Side-chain substitutions in a nanobody against a TfoX domain protein

The starting design is a nanobody (VHH) that sits against a TfoX N-terminal domain-containing protein from Paracoccus, mainly through its CDR3 loop. All structures here are computed models, and every binding outcome is a prediction drawn from them. Residues are numbered sequentially along each chain, not by an antibody scheme.

Target: MVRDPGLEQAIRDDLGDVPALSEKPMFGGLCFLSHGNMICAARQGGAMYRVGKPRYHDALALPGAAPMIHGGREKPGYVWLPDPQLSDDATRARLTGWALECVAALPPKE

Starting binder: QLQLQESGPGLVKPSETLSLTCTVSGGSISTRDSVWSWIRQPPGKGLEWIGHINYKGETEYNPSLENRVTISVDTSKNQFSLKLSSVTAADTAVYYCARTTEELVLFQIEDYRGQGTLVTVSS

Predicted complex (target, then binder):
């Protein structure tokens, strides 16, 4: 997988004032964290947001949003949104807000 | 700096067991929240996740392979291993070991990956 610098920058801009924001480069992607807790990650083709279980079904109702599937298993609280829908600033703002809500309730990691 | 290195035979006969070891250096295999994975790339194809084992010893396998796969850890040697039984030519691939975290395993991205080792299944 190849990184998507344009998407990464759009997400970085969305996250400008997040407390203790950090980035972790990965093979094929970039992970964004607050106090060591993952908020979202970007890769070529789209992004994944950790919206948490309370907001999961709201996030899935967004056009193009899909469950995160790994090894044939759904992971509730995590949503995948492909690039076409991520170019909409309002959609990214909603996902960002829900992910920050989720992460703010978590104890810091480090 | 964490480093991963695959080792094992590069040639395996059909119907036998493919056996690989990943040696971890520059960090502990028992690190909290760590997830240790095996991935392969058959010639001309994309990456295929084989399975993983977390720091607690819990395993998860690709359903298409789970009947033939065992992943285990040897903490005393700082290693984890792959055994894939009953191999055929379809199992010829470059095999990689990799490390990710409990949070990041969902995204199919790894923060460390070995250089890969070609295993050919041939008579």
């Amino acid at each position: 997988m190849v990184r998507d610098p344009g998407l990464e920058q759009a997400i970085r801009d969305d996250l400008g004032d997040v407390p203790a924001l950090s980035e972790k480069p990965m093979f094929g992607g970039l992970c964004f964290l607050s106090h060591g807790n993952m908020i979202c990650a970007a890769r070529q083709g789209g992004a994944m947001y950790r919206v948490g279980k309370p907001r999961y079904h709201d996030a899935l109702a967004l056009p193009g949003a899909a469950p995160m599937i790994h090894g044939g298993r759904e992971k509730p609280g995590y949503v995948w949104l492909p690039d076409p829908q991520l170019s909409d600033d309002a959609t990214r703002a909603r996902l960002t807000g829900w992910a920050l809500e989720c992460v703010a309730a978590l104890p810091p990691k480090e | 700096q964490l480093q991963l290195q695959e080792s094992g035979p590069g040639l395996v006969k059909p119907s036998e067991t493919l056996s690989l070891t990943c040696t971890v250096s520059g960090g502990s295999i028992s690190t909290r929240d760590s997830v240790w994975s095996w991935i392969r790339q058959p010639p001309g194809k994309g990456l295929e996740w084989i399975g993983h084992i977390n720091y607690k010893g819990e395993t998860e396998y690709n359903p298409s392979l789970e009947n033939r796969v065992t992943i285990s850890v040897d903490t005393s040697k700082n290693q984890f291993s792959l055994k894939l039984s009953s191999v055929t030519a379809a199992d010829t691939a470059v095999y990689y070991c990799a490390r990710t975290t409990e949070e990041l395993v969902l995204f199919q991205i790894e923060d460390y990956r070995g250089q890969g080792t070609l295993v050919t299944v041939s008579s």

In CDR3, Glu103 forms salt bridges with target Arg50 and Lys109, while Leu104 through Phe107 lie against target residues including Met38, Met48 and His70. Binder Ile109 through Asp111 follow the target's Lys24 to Gly29 stretch. Binder Trp49, Glu60 and Arg113 add contacts from outside the loop.

What does p.Glu110Lys do in the first round? It weakens the modelled interaction. Binder Glu110 shares a backbone hydrogen bond with target Phe27, whereas the lysine variant cannot be placed reliably. Lysine has the same backbone groups, so the reversed charge may be responsible.

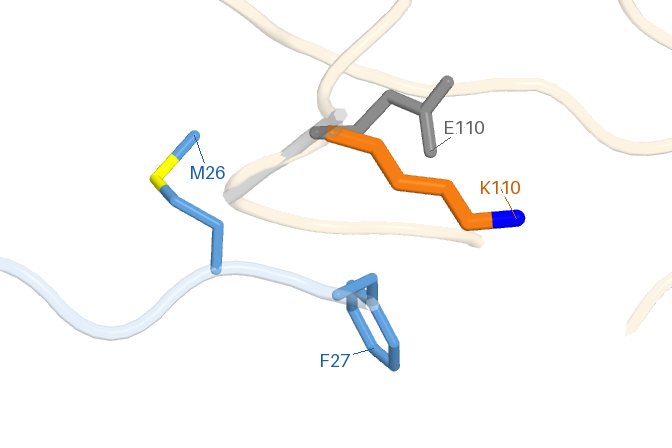
The p.Glu110Lys variant is laid onto the earlier pose, with the old side chain gray, the new one orange, and target Met26 and Phe27 blue. In every panel, a dashed line is a polar contact in that particular model; some don't hold up in repeat predictions, and the text doesn't count them.

How does p.Asp111Leu fare? It gives a poorer predicted binder than the start. Binder Asp111 forms a salt bridge with target Lys24 and rests against target Met26. Leucine could suit the methionine but cannot pair with a charge, which may be why no dependable pose emerges.

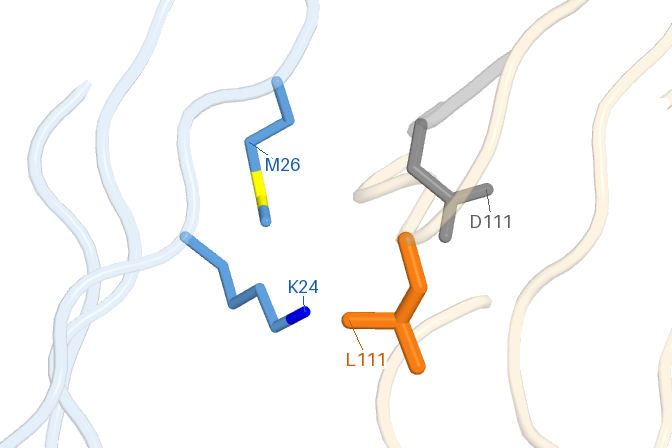
Binder p.Asp111Leu is shown with target Lys24 and Met26.

What about p.Val105Glu? This substitution is predicted to be harmful, so the starting design remains the current lead. Binder Val105 offers target His70 a compact nonpolar surface. A longer, charged side chain probably suits that contact less well, and the variant's placement is uncertain.

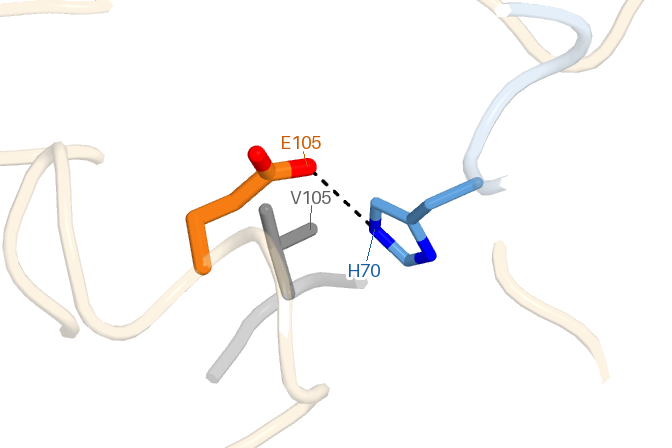
Binder p.Val105Glu appears beside target His70.

What follows from p.Glu110Tyr? The modelled interaction gets stronger, and this variant becomes the current lead. Tyrosine keeps the backbone hydrogen bond to target Phe27 and adds packing against that residue, plausibly because aromatic rings suit each other. Elsewhere, binder Leu47 reaches target Phe27, binder Glu103 gains a hydrogen bond to target Tyr78, and binder Ile109 trades target Phe27 for Arg43. Binder Leu106 loses touch with target Met68.

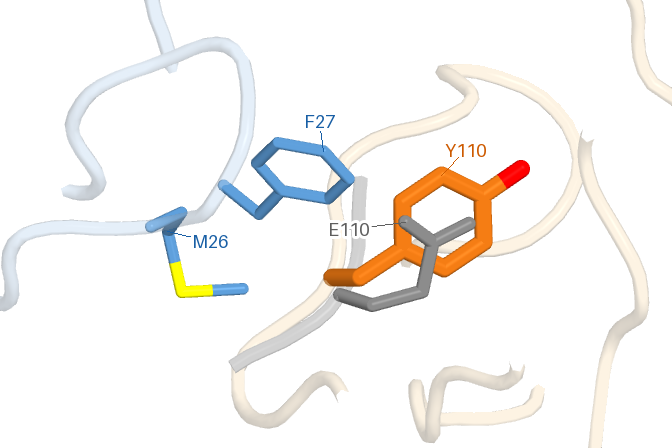
Target Met26 and Phe27 accompany binder p.Glu110Tyr.

With Tyr110 carried forward, what does p.Ile109Asp do? Predicted binding is about the same, and isoleucine is retained. Binder Ile109 touches target Met26, Gly28 and Arg43, while aspartate meets target Phe27 in a shifted pose. Binder Asp33, Glu60 and Glu66 gain salt bridges to target Lys109, Lys75 and Arg73, respectively. These may offset the loss of binder Leu47's packing and of the hydrogen bond to target Tyr78.

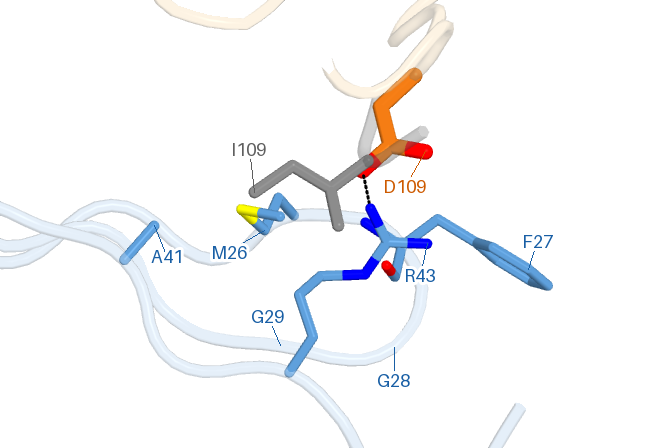
Binder p.Ile109Asp is drawn with target Met26 through Gly29, Ala41 and Arg43.

How does p.Asp111Gln compare with the current lead? It is a poorer predicted binder. Glutamine stays against target Met26 but loses the salt bridge to target Lys24, and binder Ile109 parts from target Gly28 and Arg43. A neutral polar group apparently cannot replace the negative charge.

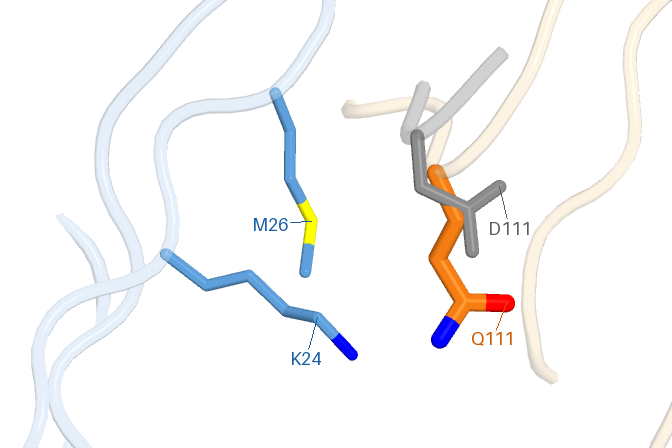
Binder p.Asp111Gln appears with target Lys24 and Met26.

What happens with p.Phe107Asp? The modelled interaction gets much weaker. Binder Phe107 nestles among target Ala41, Ala42, Arg43, Ala47, Met48, Met68 and Trp80, and its backbone hydrogen bonds to that arginine. The aspartate variant finds no convincing fit, probably because burying a charge in this largely nonpolar pocket is costly.

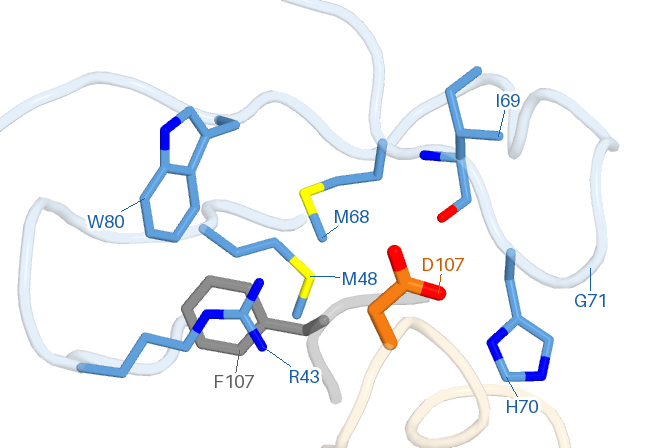
Binder p.Phe107Asp is shown with target residues including Arg43, Met48, Met68 and Trp80.

And p.Leu106Ser, one position earlier? It is predicted to be helpful and joins Tyr110 in the current lead. Leucine lies against target His70 and Lys75, whereas serine meets target Met68 and His70. A small polar side chain may settle more easily against this target loop.

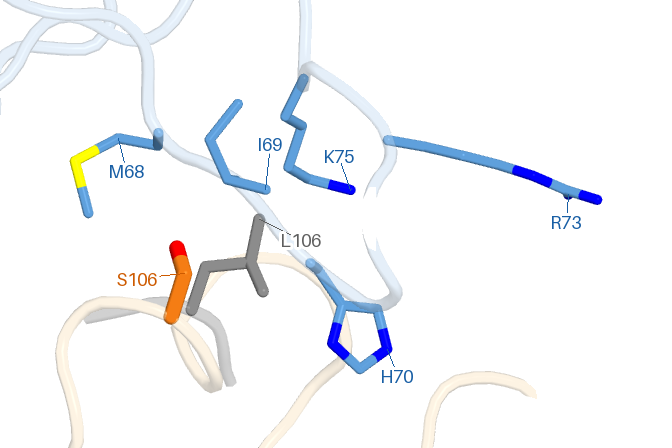
Binder p.Leu106Ser is drawn with target Met68, Ile69, His70, Arg73 and Lys75.

What is the effect of p.Glu103Ala? The result is a far poorer predicted binder. Glutamate forms a salt bridge with target Arg50, hydrogen bonds to target Tyr78, and rests on both that tyrosine and target Met38. Alanine keeps only the packing against the tyrosine, suggesting that the carboxylate and its reach matter greatly.

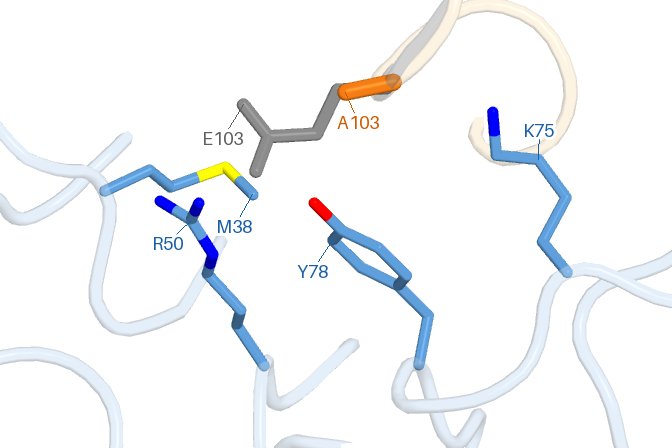
Target Met38, Arg50, Lys75 and Tyr78 are shown with binder p.Glu103Ala.

How does the round with p.Phe107His turn out? Predicted binding weakens sharply. Phenylalanine fills the pocket around target Met48, Met68 and Trp80, but with histidine the complex has no reliable arrangement. Histidine is also a flat ring, so its greater polarity is a likely cause.

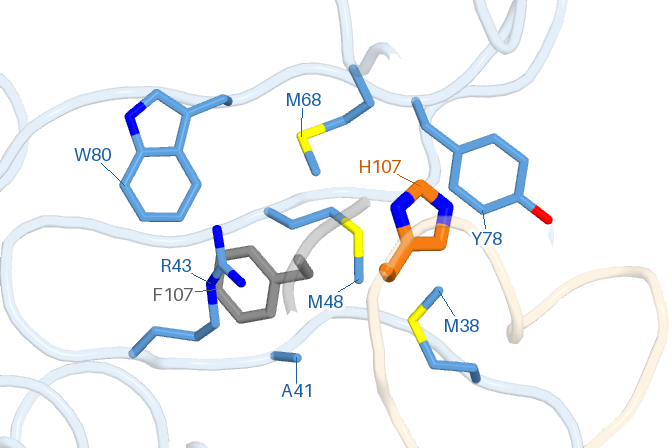
Binder p.Phe107His appears with target residues including Met48, Met68, Tyr78 and Trp80.

What does p.Tyr110Arg bring? It is predicted to be very harmful. Tyrosine's packing and backbone bond with target Phe27 give way to an uncertain pose. Together with the lysine result, this suggests that a long, positively charged side chain is unwelcome here.

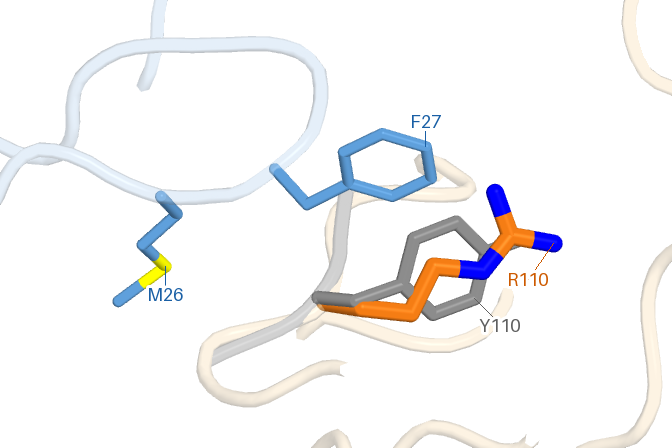
Binder p.Tyr110Arg is drawn beside target Met26 and Phe27.

How does the design respond to p.Ile109Trp? It becomes a much poorer predicted binder. Isoleucine fits among target Met26, Gly28 and Arg43, while the tryptophan variant cannot be positioned with confidence. Its large double ring may not have room there.

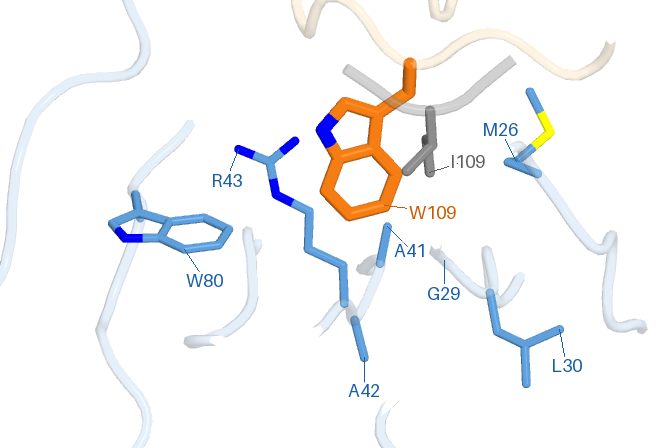
Binder p.Ile109Trp is shown with target residues including Met26, Gly29, Arg43 and Trp80.

What about p.Ile109Pro at the same position? The modelled interaction again gets far weaker, and no trustworthy pose replaces isoleucine's contacts. Proline restricts the backbone and removes its amide hydrogen, which could distort CDR3 beside the backbone bond to target Phe27.

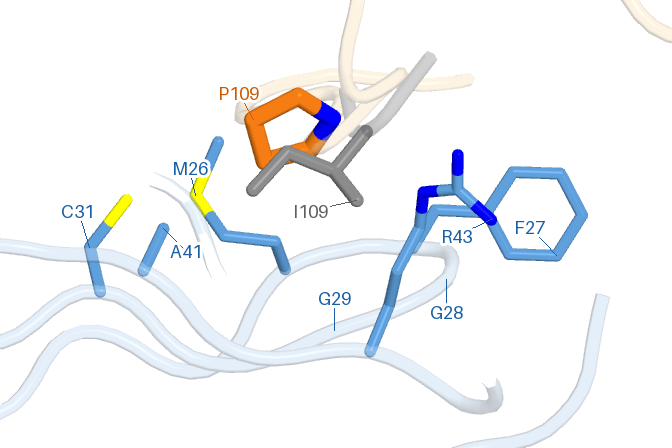
The p.Ile109Pro variant is laid onto the earlier pose, with target residues including Met26, Phe27, Gly28 and Arg43.

Where does p.Ser106Val leave the design? Predicted binding is much weaker than in the current lead. Valine keeps serine's contacts with target Met68 and His70 and adds target Ile69 and Lys75, but binder Glu103 loses target Met38. The branched side chain may crowd the site, so touching more residues need not mean fitting better.

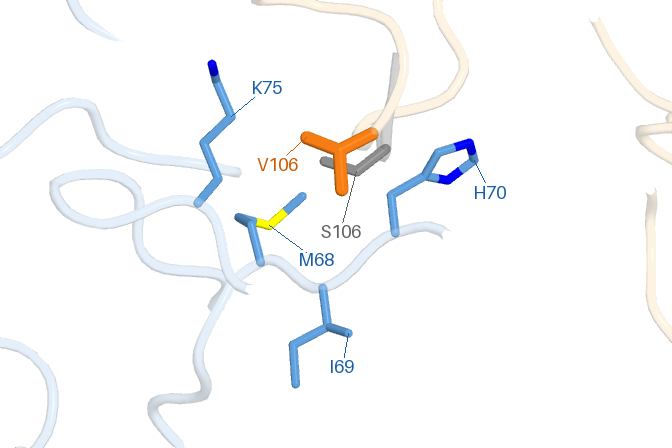
Binder p.Ser106Val appears with target Met68, Ile69, His70 and Lys75.

What comes of p.Phe107Tyr? This substitution is predicted to be strongly harmful. It adds only a hydroxyl to the ring lodged by target Met48 and Trp80, yet the pose becomes unreliable. As with aspartate and histidine, the pocket seems to disfavor a polar group, and the extra length may also count.

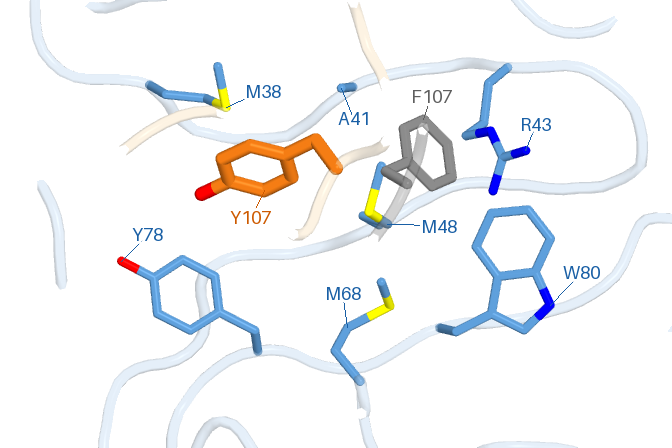
Binder p.Phe107Tyr is drawn with target residues including Ala41, Met48, Met68 and Trp80.

How does p.Asp111Met perform? It makes a far poorer predicted binder. Methionine touches target Lys24 and Met26 but cannot form aspartate's salt bridge. Binder Phe107 also loses target Ala41 and Ala42 while gaining target Tyr78. Leucine, glutamine and methionine all point to the value of a negative charge at binder position 111.

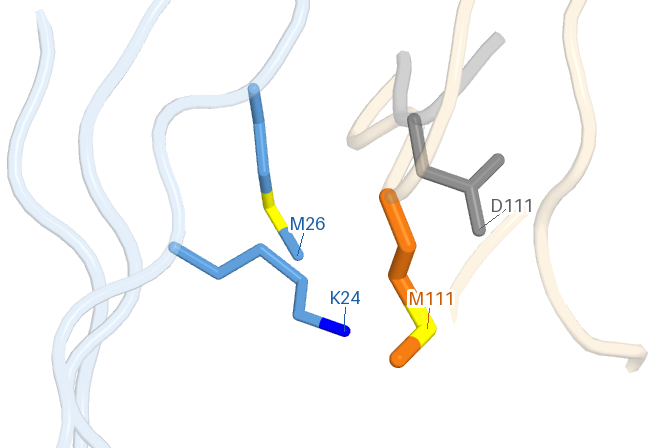
Target Lys24 and Met26 are shown beside binder p.Asp111Met.

What happens with p.Tyr110Phe? The modelled interaction gets much weaker. Phenylalanine keeps both the backbone hydrogen bond and the packing with target Phe27. Tyrosine's hydroxyl therefore seems to matter, but the contacts do not explain why.

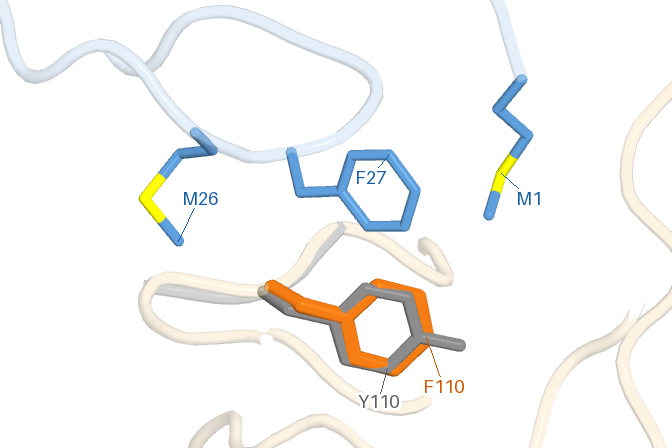
Binder p.Tyr110Phe appears with target Met1, Met26 and Phe27.

What does p.Phe107Met do? It yields a better predicted binder, which becomes the current lead. Methionine keeps the backbone hydrogen bond to target Arg43 and all of phenylalanine's pocket contacts except target Ala47. Elsewhere, binder Tyr96 loses target Phe27 and binder Leu104 loses target Cys31. No new contact explains the gain, though a flexible nonpolar chain may follow the pocket's shape better than a rigid ring.

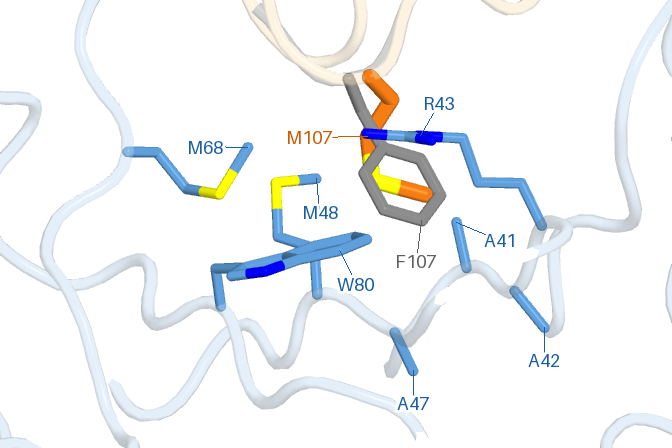
Binder p.Phe107Met is shown with target Ala41, Ala42, Arg43, Ala47, Met48, Met68 and Trp80.

The best design of the series carries p.Leu106Ser/p.Phe107Met/p.Glu110Tyr. It is a far better predicted binder than the start, and its interface is modelled with confidence.

Final binder: QLQLQESGPGLVKPSETLSLTCTVSGGSISTRDSVWSWIRQPPGKGLEWIGHINYKGETEYNPSLENRVTISVDTSKNQFSLKLSSVTAADTAVYYCARTTEELVSMQIYDYRGQGTLVTVSS

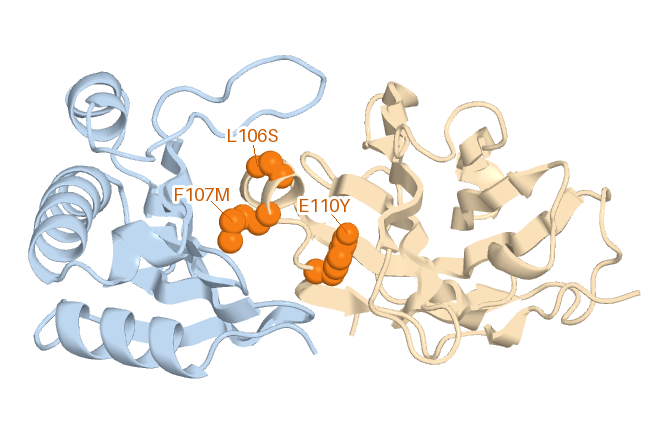
The whole final complex shows the target in pale blue, the binder in pale orange, and the side chains that differ from the start as orange spheres.

Against this target, the predictions favor a CDR3 with a nonpolar anchor between two acidic residues. The anchor is binder position 107, where methionine does best and phenylalanine next in the pocket lined by target Ala41, Met48, Met68 and Trp80. On one side, binder Glu103 pairs with target Arg50 and Tyr78, and on the other, binder Asp111 pairs with target Lys24.

Around these, the models prefer tyrosine at binder position 110, its backbone bonded to target Phe27, along with serine at binder position 106 and valine at 105 against the target loop bearing Met68 and His70. Isoleucine suits binder position 109, where aspartate is predicted to be harmless but comes with a shifted pose. In the binder, the predictions argue against removing either acid, placing polar or charged groups at 107, and using glutamate at 105, valine at 106, tryptophan or proline at 109, or a positive charge or phenylalanine at 110.